A leucine at the very end of the target chain marks one edge of the site on this bacterial YcfA-like protein. The rest of the site is largely helical, with hydrophobic side chains lying among charged ones. The binder is a nanobody, numbered sequentially along its chain. All structures and effects described here are inferred from computer predictions, not measured.

Target: MTKIDKLIARLLAKPKDLTFDELVAIFKSFGFEVGNKGKTSGSRVEFYSEELDISFYTHKPHPSSIVKSYVIKEVIVFLKEKELL

Starting nanobody: QVQLVESGGGLVQAGGSLRLSCAASGSIFEIIARGWYRQAPGKQRELVAVITSNGRAFYADSVEGRSTISSDNAKNTVYLQLSSLKPEDTAVYYCNADVTLPDDPGRLYDYWGQGTQVTVSS

Here is the predicted structure of the unmutated complex.
């Protein structure tokens, strides 16, 4: 398995220690760009696919870098709904 | 609501092969992913293989090159073919499915089978 394949398999296993950087790498592997829309805090994040014209919105985990379990589940459903899984 | 039933486990000699099956039943809106995990005595449960609804498969390094995961969408069944079996493959193998349900199609639910024993003798 490639490095990105291992990250996708980690996501699907619903790990308790997935980092935000790992989530960014996963979204980039599906062709998404990452941006920050907030003017005041920078916690709000958009993963945007220009090719598909779709977005996933979330917040940077704080104070740790660990993505919460419900976010992982939302990402999995999102990717399925957009036919990327 | 949703039930997963594994079959195909048993005793096999090292170097042999075996095919595990997992049939899903119940009211399902969409199947997102299906996979196999295993747990050997005294160890934590680990990924073996997972297949997503679009047919993309992922394998743990420990079984890469000697395992194949596949699905039969008409039967809601996922298969794991294991070959070149080793005593280290001895474990209880669990089927897992990530699904959405008709009553809440935006929410992920995961289901597990009860497990099937695989024993590899030397």
């Amino acid at each position: 398995m490639t490095k990105i394949d291992k990250l996708i398999a980690r996501l699907l296993a619903k790990p308790k220690d997935l980092t935000f950087d790992e989530l960014v790498a996963i979204f980039k592997s599906f062709g998404f760009e990452v941006g920050n829309k907030g003017k005041t805090s920078g916690s709000r994040v958009e993963f945007y696919s220009e090719e598909l014209d779709i977005s996933f919105y979330t917040h940077k985990p704080h104070p740790s870098s660990i993505v919460k379990s419900y976010v992982i589940k939302e990402v999995i459903v999102f990717l399925k709904e957009k036919e990327l899984l | 609501q949703v039930q997963l039933v594994e079959s195909g486990g048993g005793l096999v000699q090292a170097g042999g092969s075996l095919r595990l099956s997992c049939a899903a039943s119940g009211s399902i809106f969409e199947i997102i992913a299906r996979g196999w995990y295993r747990q050997a005595p005294g160890k934590q449960r680990e990924l073996v293989a997972v297949i997503t609804s679009n047919g993309r498969a992922f394998y743990a390094d420990s079984v890469e090159g000697r395992s194949t995961i596949s699905s039969d969408n008409a039967k809601n069944t996922v298969y794991l073919q294991l070959s070149s079996l080793k005593p280290e493959d001895t474990a209880v193998y669990y089927c897992n499915a990530d699904v959405t349900l008709p009553d809440d199609p935006g929410r992920l639910y995961d289901y597990w089978g009860q497990g099937t024993q695989v024993t590899v003798s030397s």

Each mutant is built on the running best, initially the starting nanobody, and compared with it. Substitutions are always in the binder.

## N54G

N54, in CDR2, hydrogen-bonds to the backbone of target L84 and rests against L85. Against the running best, N54G is predicted to leave a far poorer binder. The model cannot place it reliably on the target. Glycine has no side chain to hold the target's tail, and it may also loosen the loop.

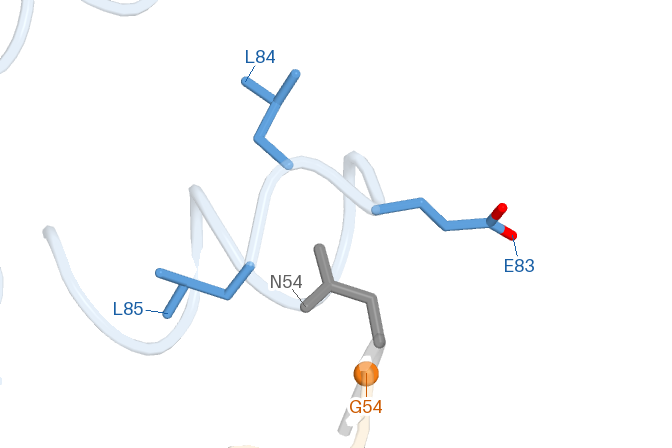
N54G beside target E83, L84 and L85, with the old side chain in gray, the new one in orange and target residues in blue. In every panel, a dashed line is a polar contact in that particular model; the text counts only contacts that most of the models share.

## R107T

R107, in CDR3, only grazes target V77. Should the binder carry R107T, its predicted affinity falls steeply. No dependable pose emerges, and so faint a contact does not explain the loss. Threonine's branching next to the backbone may disturb the loop.

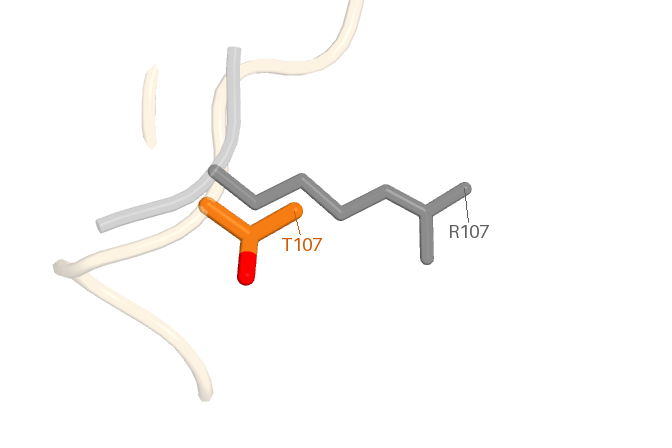
R107T, with no target residue near enough to draw.

## G106D

G106, in CDR3, lies just within reach of target V77 and E81. Given G106D, the model expects greatly diminished binding. The pose becomes uncertain, plausibly because the new carboxylate would be repelled by E81.

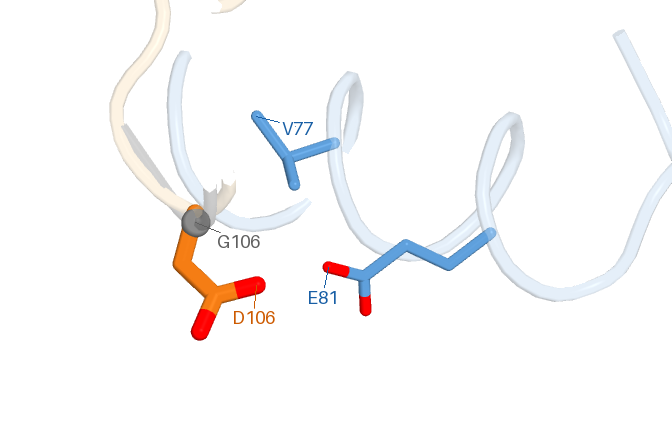
G106D laid onto the earlier design's pose, with target V77 and E81.

## N54R

N54R replaces the asparagine that holds target L84 and L85. The predicted outcome for binding is essentially no change, and N54 stays. Arginine hydrogen-bonds to the backbone of E83 and lies against E83 and L85. Taken with N54G, this suggests that the position needs a side chain able to donate a hydrogen bond to the tail, with some freedom in length.

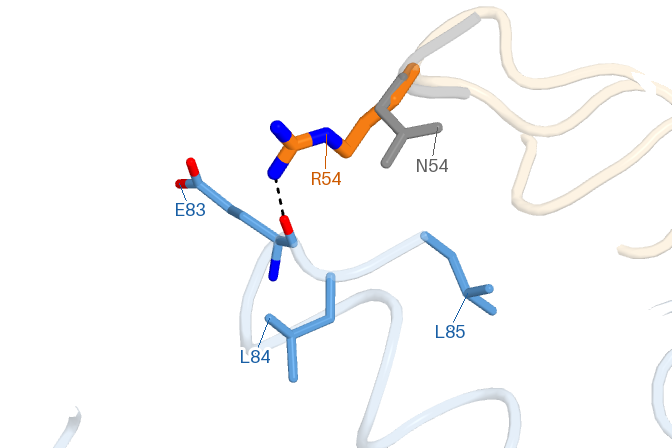
N54R with target E83, L84 and L85.

## E30S

E30, in CDR1, forms a salt bridge with target K80. The E30S mutant is predicted to bind more strongly, and it becomes the running best. Serine makes no lasting contact with the target, so the contacts do not explain the gain. Exposed salt bridges often contribute little, since both partners are well solvated when apart.

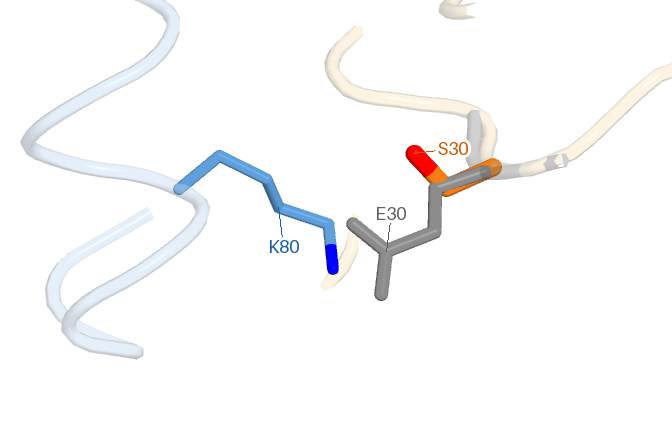
E30S with target K80.

## F58L+L108I

F58, in CDR2, covers target M1, D5, I8, A9 and L12, while L108, in CDR3, sits against K73, I76 and V77. Judged against the running best, F58L+L108I confers much weaker predicted binding. The model finds no convincing placement. Both substitutions keep hydrophobic character, which points to shape, but this mutant cannot separate their effects.

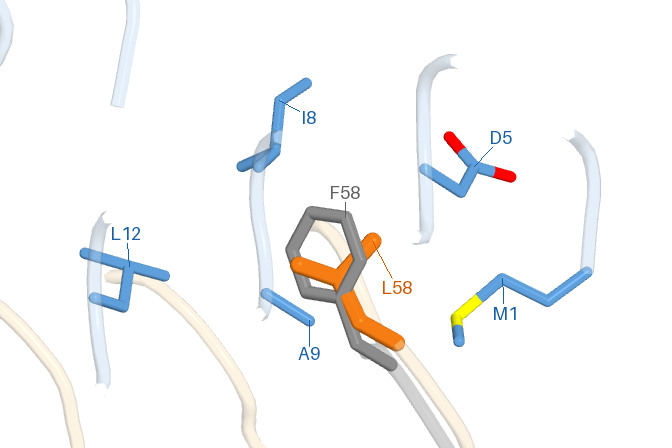
F58L with target M1, D5, I8, A9 and L12.

## T52F

T52, in CDR2, rests against target L85. Compared with the running best, T52F is predicted to give a far poorer binder. Its position on the target is unresolved. A phenyl ring is probably too bulky for the space beside the terminal leucine.

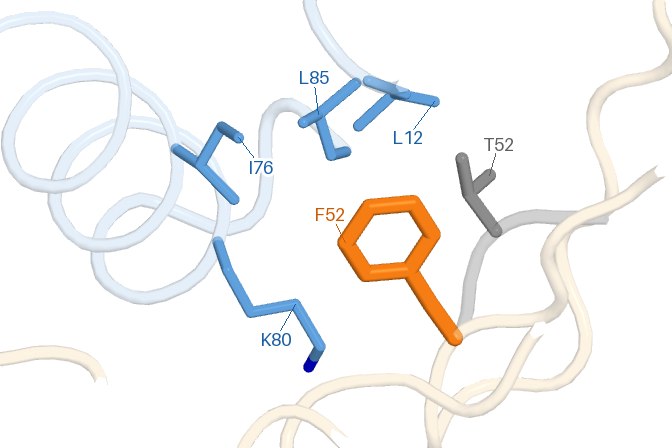
T52F with target L12, I76, K80 and L85.

## I32Y

I32, in CDR1, nestles against target I76, V77 and K80. With I32Y, affinity is expected to fall sharply. There is no trustworthy pose to inspect, but a long, rigid ring with a hydroxyl seems ill suited to a spot where compact isoleucine meets the helix.

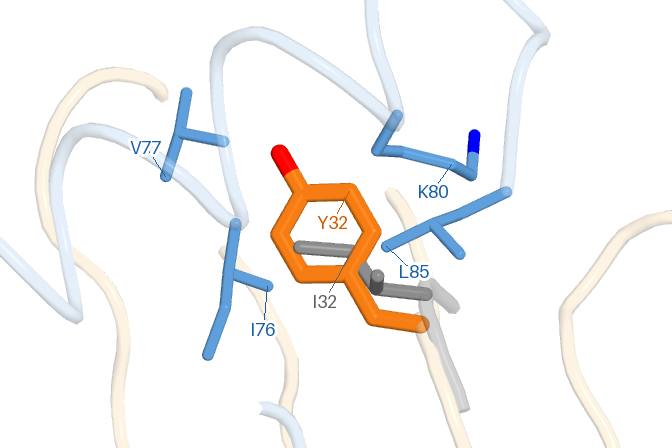
I32Y with target I76, V77, K80 and L85.

## G106K

G106K adds a long, basic side chain where glycine skims target V77 and E81. The model expects improved binding, and the substitution joins E30S in the running best. Lysine forms a salt bridge with E81. The contrast with aspartate suggests that the charge facing this glutamate matters.

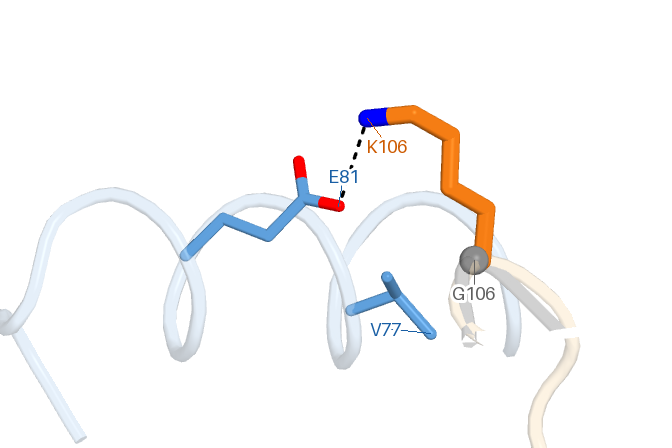
G106K with target V77 and E81.

## K106N

K106N replaces the lysine paired with target E81. The computed outcome is about the same binding, and K106 is retained. Asparagine only brushes V77 and E81, so the salt bridge is unlikely to be the whole reason lysine helps. A non-acidic polar side chain may be enough, perhaps because it steadies the loop more than glycine does.

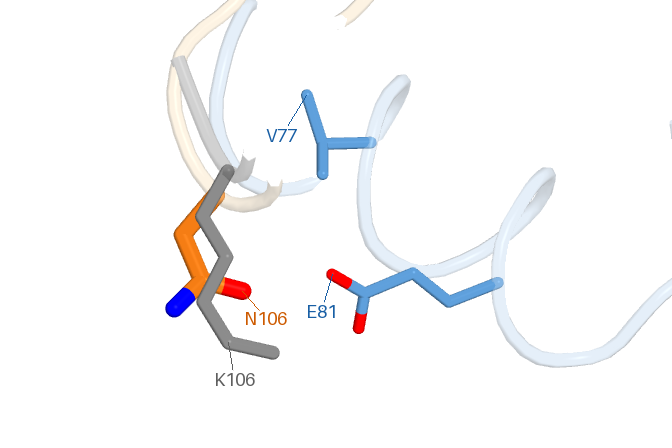
K106N with target V77 and E81.

## T52G

T52G removes the side chain that meets target L85. This mutant is expected to bind far less strongly. The model cannot settle on a pose. With both phenylalanine and glycine faring badly, the position appears to need a small side chain that fills the space without crowding it.

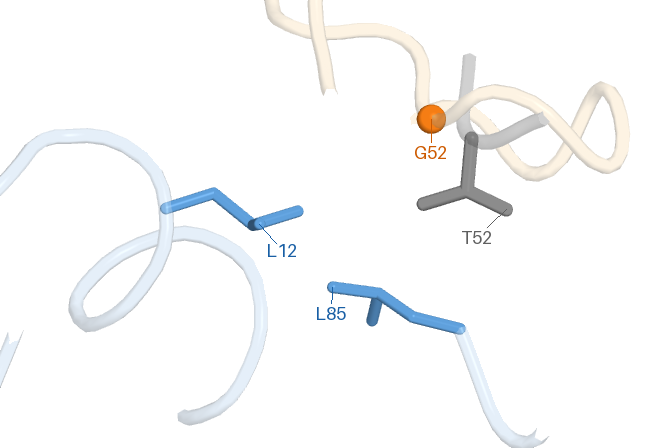
T52G with target L12 and L85.

## D110E

D110, in CDR3, touches target K14 without forming a salt bridge. Judged against the running best, D110E confers improved binding in the model, and it is carried forward. Glutamate keeps the contact and adds a salt bridge to K14. Its extra methylene probably brings the charge within reach.

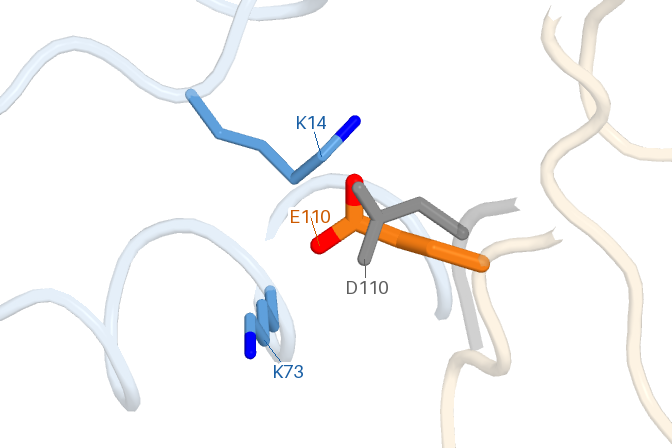
D110E with target K14 and K73.

## K106R

K106R exchanges the lysine bridging to target E81 for another basic residue. Against the running best, it is predicted to leave binding about unchanged, so lysine remains. Arginine keeps the salt bridge, and binder S30 picks up a hydrogen bond to target K80. Lysine, arginine and asparagine seem interchangeable here.

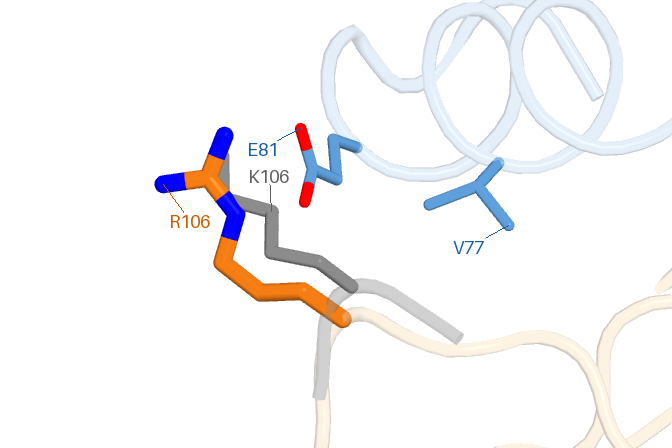
K106R with target V77 and E81.

## L108I

In the running best, L108 leans on target K73 and I76. Should the binder carry L108I alone, its predicted affinity falls. Isoleucine touches both residues and also V77, but binder V50 loses contact with target L12. The different branching may shift the binder slightly. It may also account for part of the loss seen with F58L+L108I.

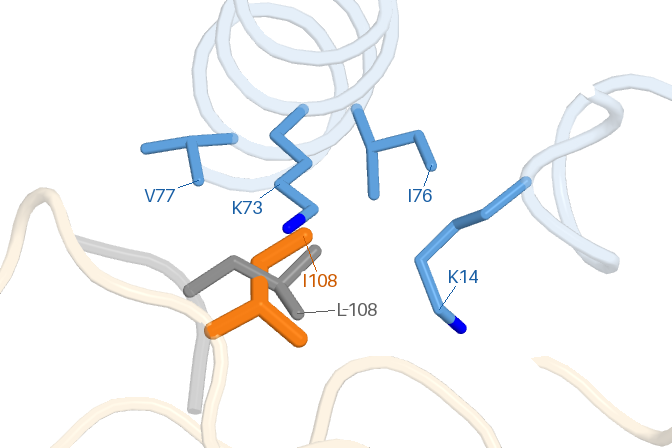
L108I with target K14, K73, I76 and V77.

## R107S

R107 still has only a glancing contact with target V77. Given R107S, the model expects essentially unaltered binding, and R107 is kept. Serine is just as marginal at the interface. The arginine therefore looks dispensable, and the R107T result may reflect threonine's shape or the earlier sequence in which it is tested.

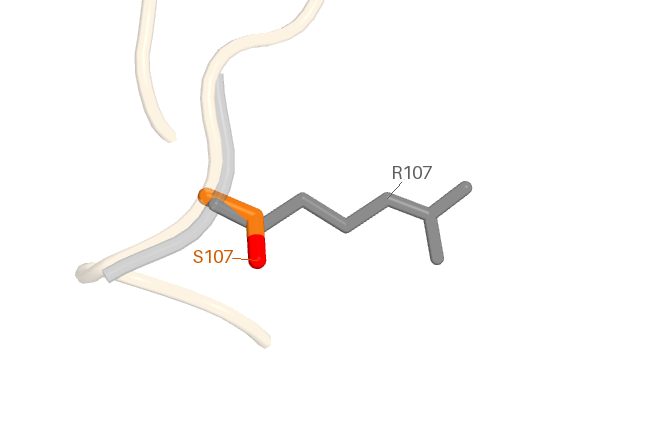
R107S, with no target residue close enough to show.

## S53A+F58I

S53, in CDR2, touches target K80 and hydrogen-bonds to the backbone of L85, while F58 spans M1, D5, I8, A9 and L12. With S53A+F58I, the predicted outcome is an improvement, and both substitutions enter the running best.

A53 keeps the K80 contact without the hydrogen bond, and I58 covers only M1, D5 and I8. Elsewhere, binder A33 reaches target L12, and N54 gains a hydrogen bond to the E83 backbone and a backbone-to-backbone one with L85. Binder D61 loses its salt bridge to target K6. The smaller side chains may let the binder settle closer, though neither substitution can be credited alone.

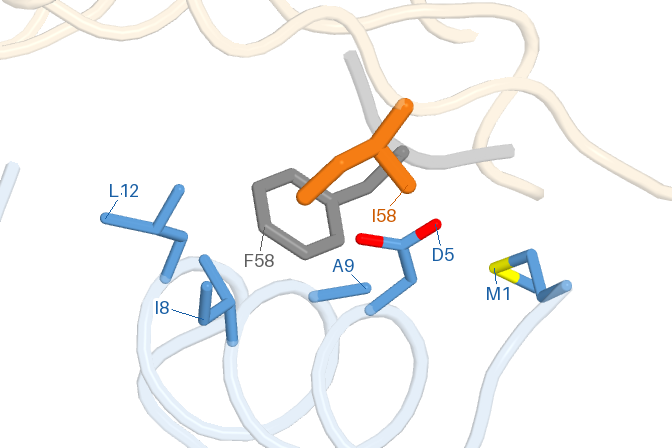
F58I with target M1, D5, I8, A9 and L12.

## L108Y

L108 now contacts target K14, K73, I76 and V77. The L108Y mutant is predicted to bind much less strongly. Tyrosine hydrogen-bonds to K14 and stays against K14, K73 and I76, but loses V77. The new polar bond apparently cannot make up for a poorer fit on the helix.

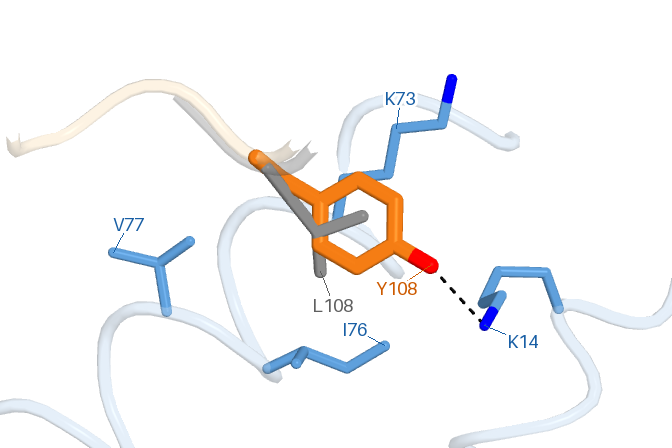
L108Y with target K14, K73, I76 and V77.

## S30G+L108T

S30 is only faintly in contact with target K80, and L108 lies against K14, K73, I76 and V77. Judged against the running best, S30G+L108T confers greatly diminished predicted binding. G30 remains peripheral, and T108 merely skims leucine's former partners. Binder E110 no longer rests against K14, although D61 regains its salt bridge to K6. Lost packing at 108 is a plausible cause, but a contribution from S30G cannot be excluded.

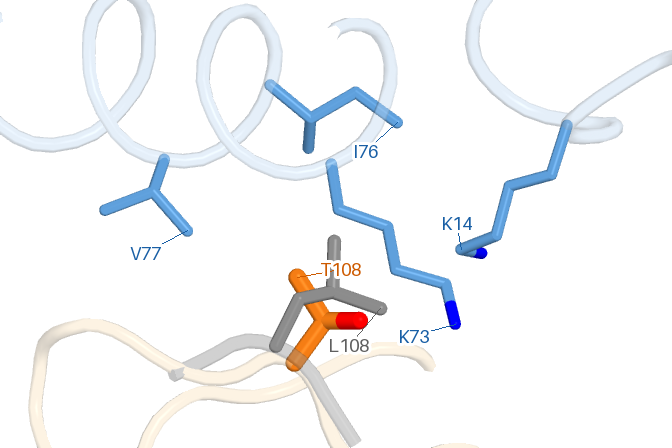
L108T with target K14, K73, I76 and V77.

## What the target wants

The best design overall carries E30S+S53A+F58I+G106K+D110E. It is predicted to bind far better than the start, with a confidently modelled interface.

Final nanobody: QVQLVESGGGLVQAGGSLRLSCAASGSIFSIIARGWYRQAPGKQRELVAVITANGRAIYADSVEGRSTISSDNAKNTVYLQLSSLKPEDTAVYYCNADVTLPDDPKRLYEYWGQGTQVTVSS

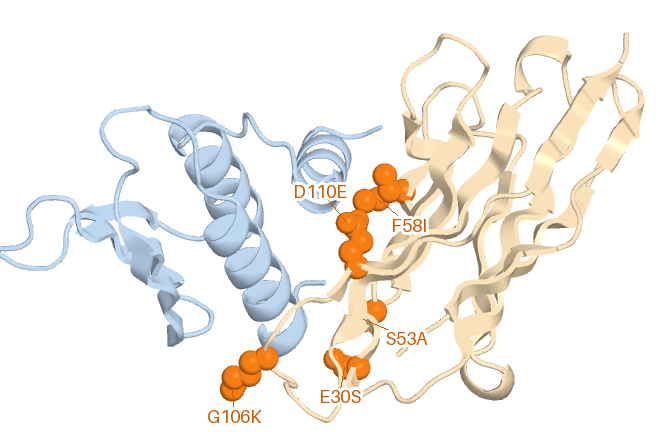
The final complex, with the target in pale blue, the binder in pale orange and side chains that differ from the start as orange spheres.

The predictions favor closely fitted aliphatic side chains on the target's helices: binder I32 against I76 and K80, and L108 against K14, K73, I76 and V77. Binder A33 and V50 cover target L12, and I58, favored together with A53, covers M1, D5 and I8. At the target's tail, the model prefers a small threonine at binder 52 against L85 and a hydrogen-bond donor at 54, either asparagine or arginine.

Around this core, the predictions favor glutamate at binder 110, joining D98 at target K14, and lysine, arginine or asparagine at 106, facing E81. Binder R56 pairs with target D5, though its importance is untested. Serine is preferred to glutamate at binder 30, despite the lost salt bridge.

The predictions argue against aromatic rings at binder 32, 52 and 108, glycine at 52 or 54, aspartate at 106 and threonine at 107. Even exchanging leucine for isoleucine at 108 is expected to weaken binding.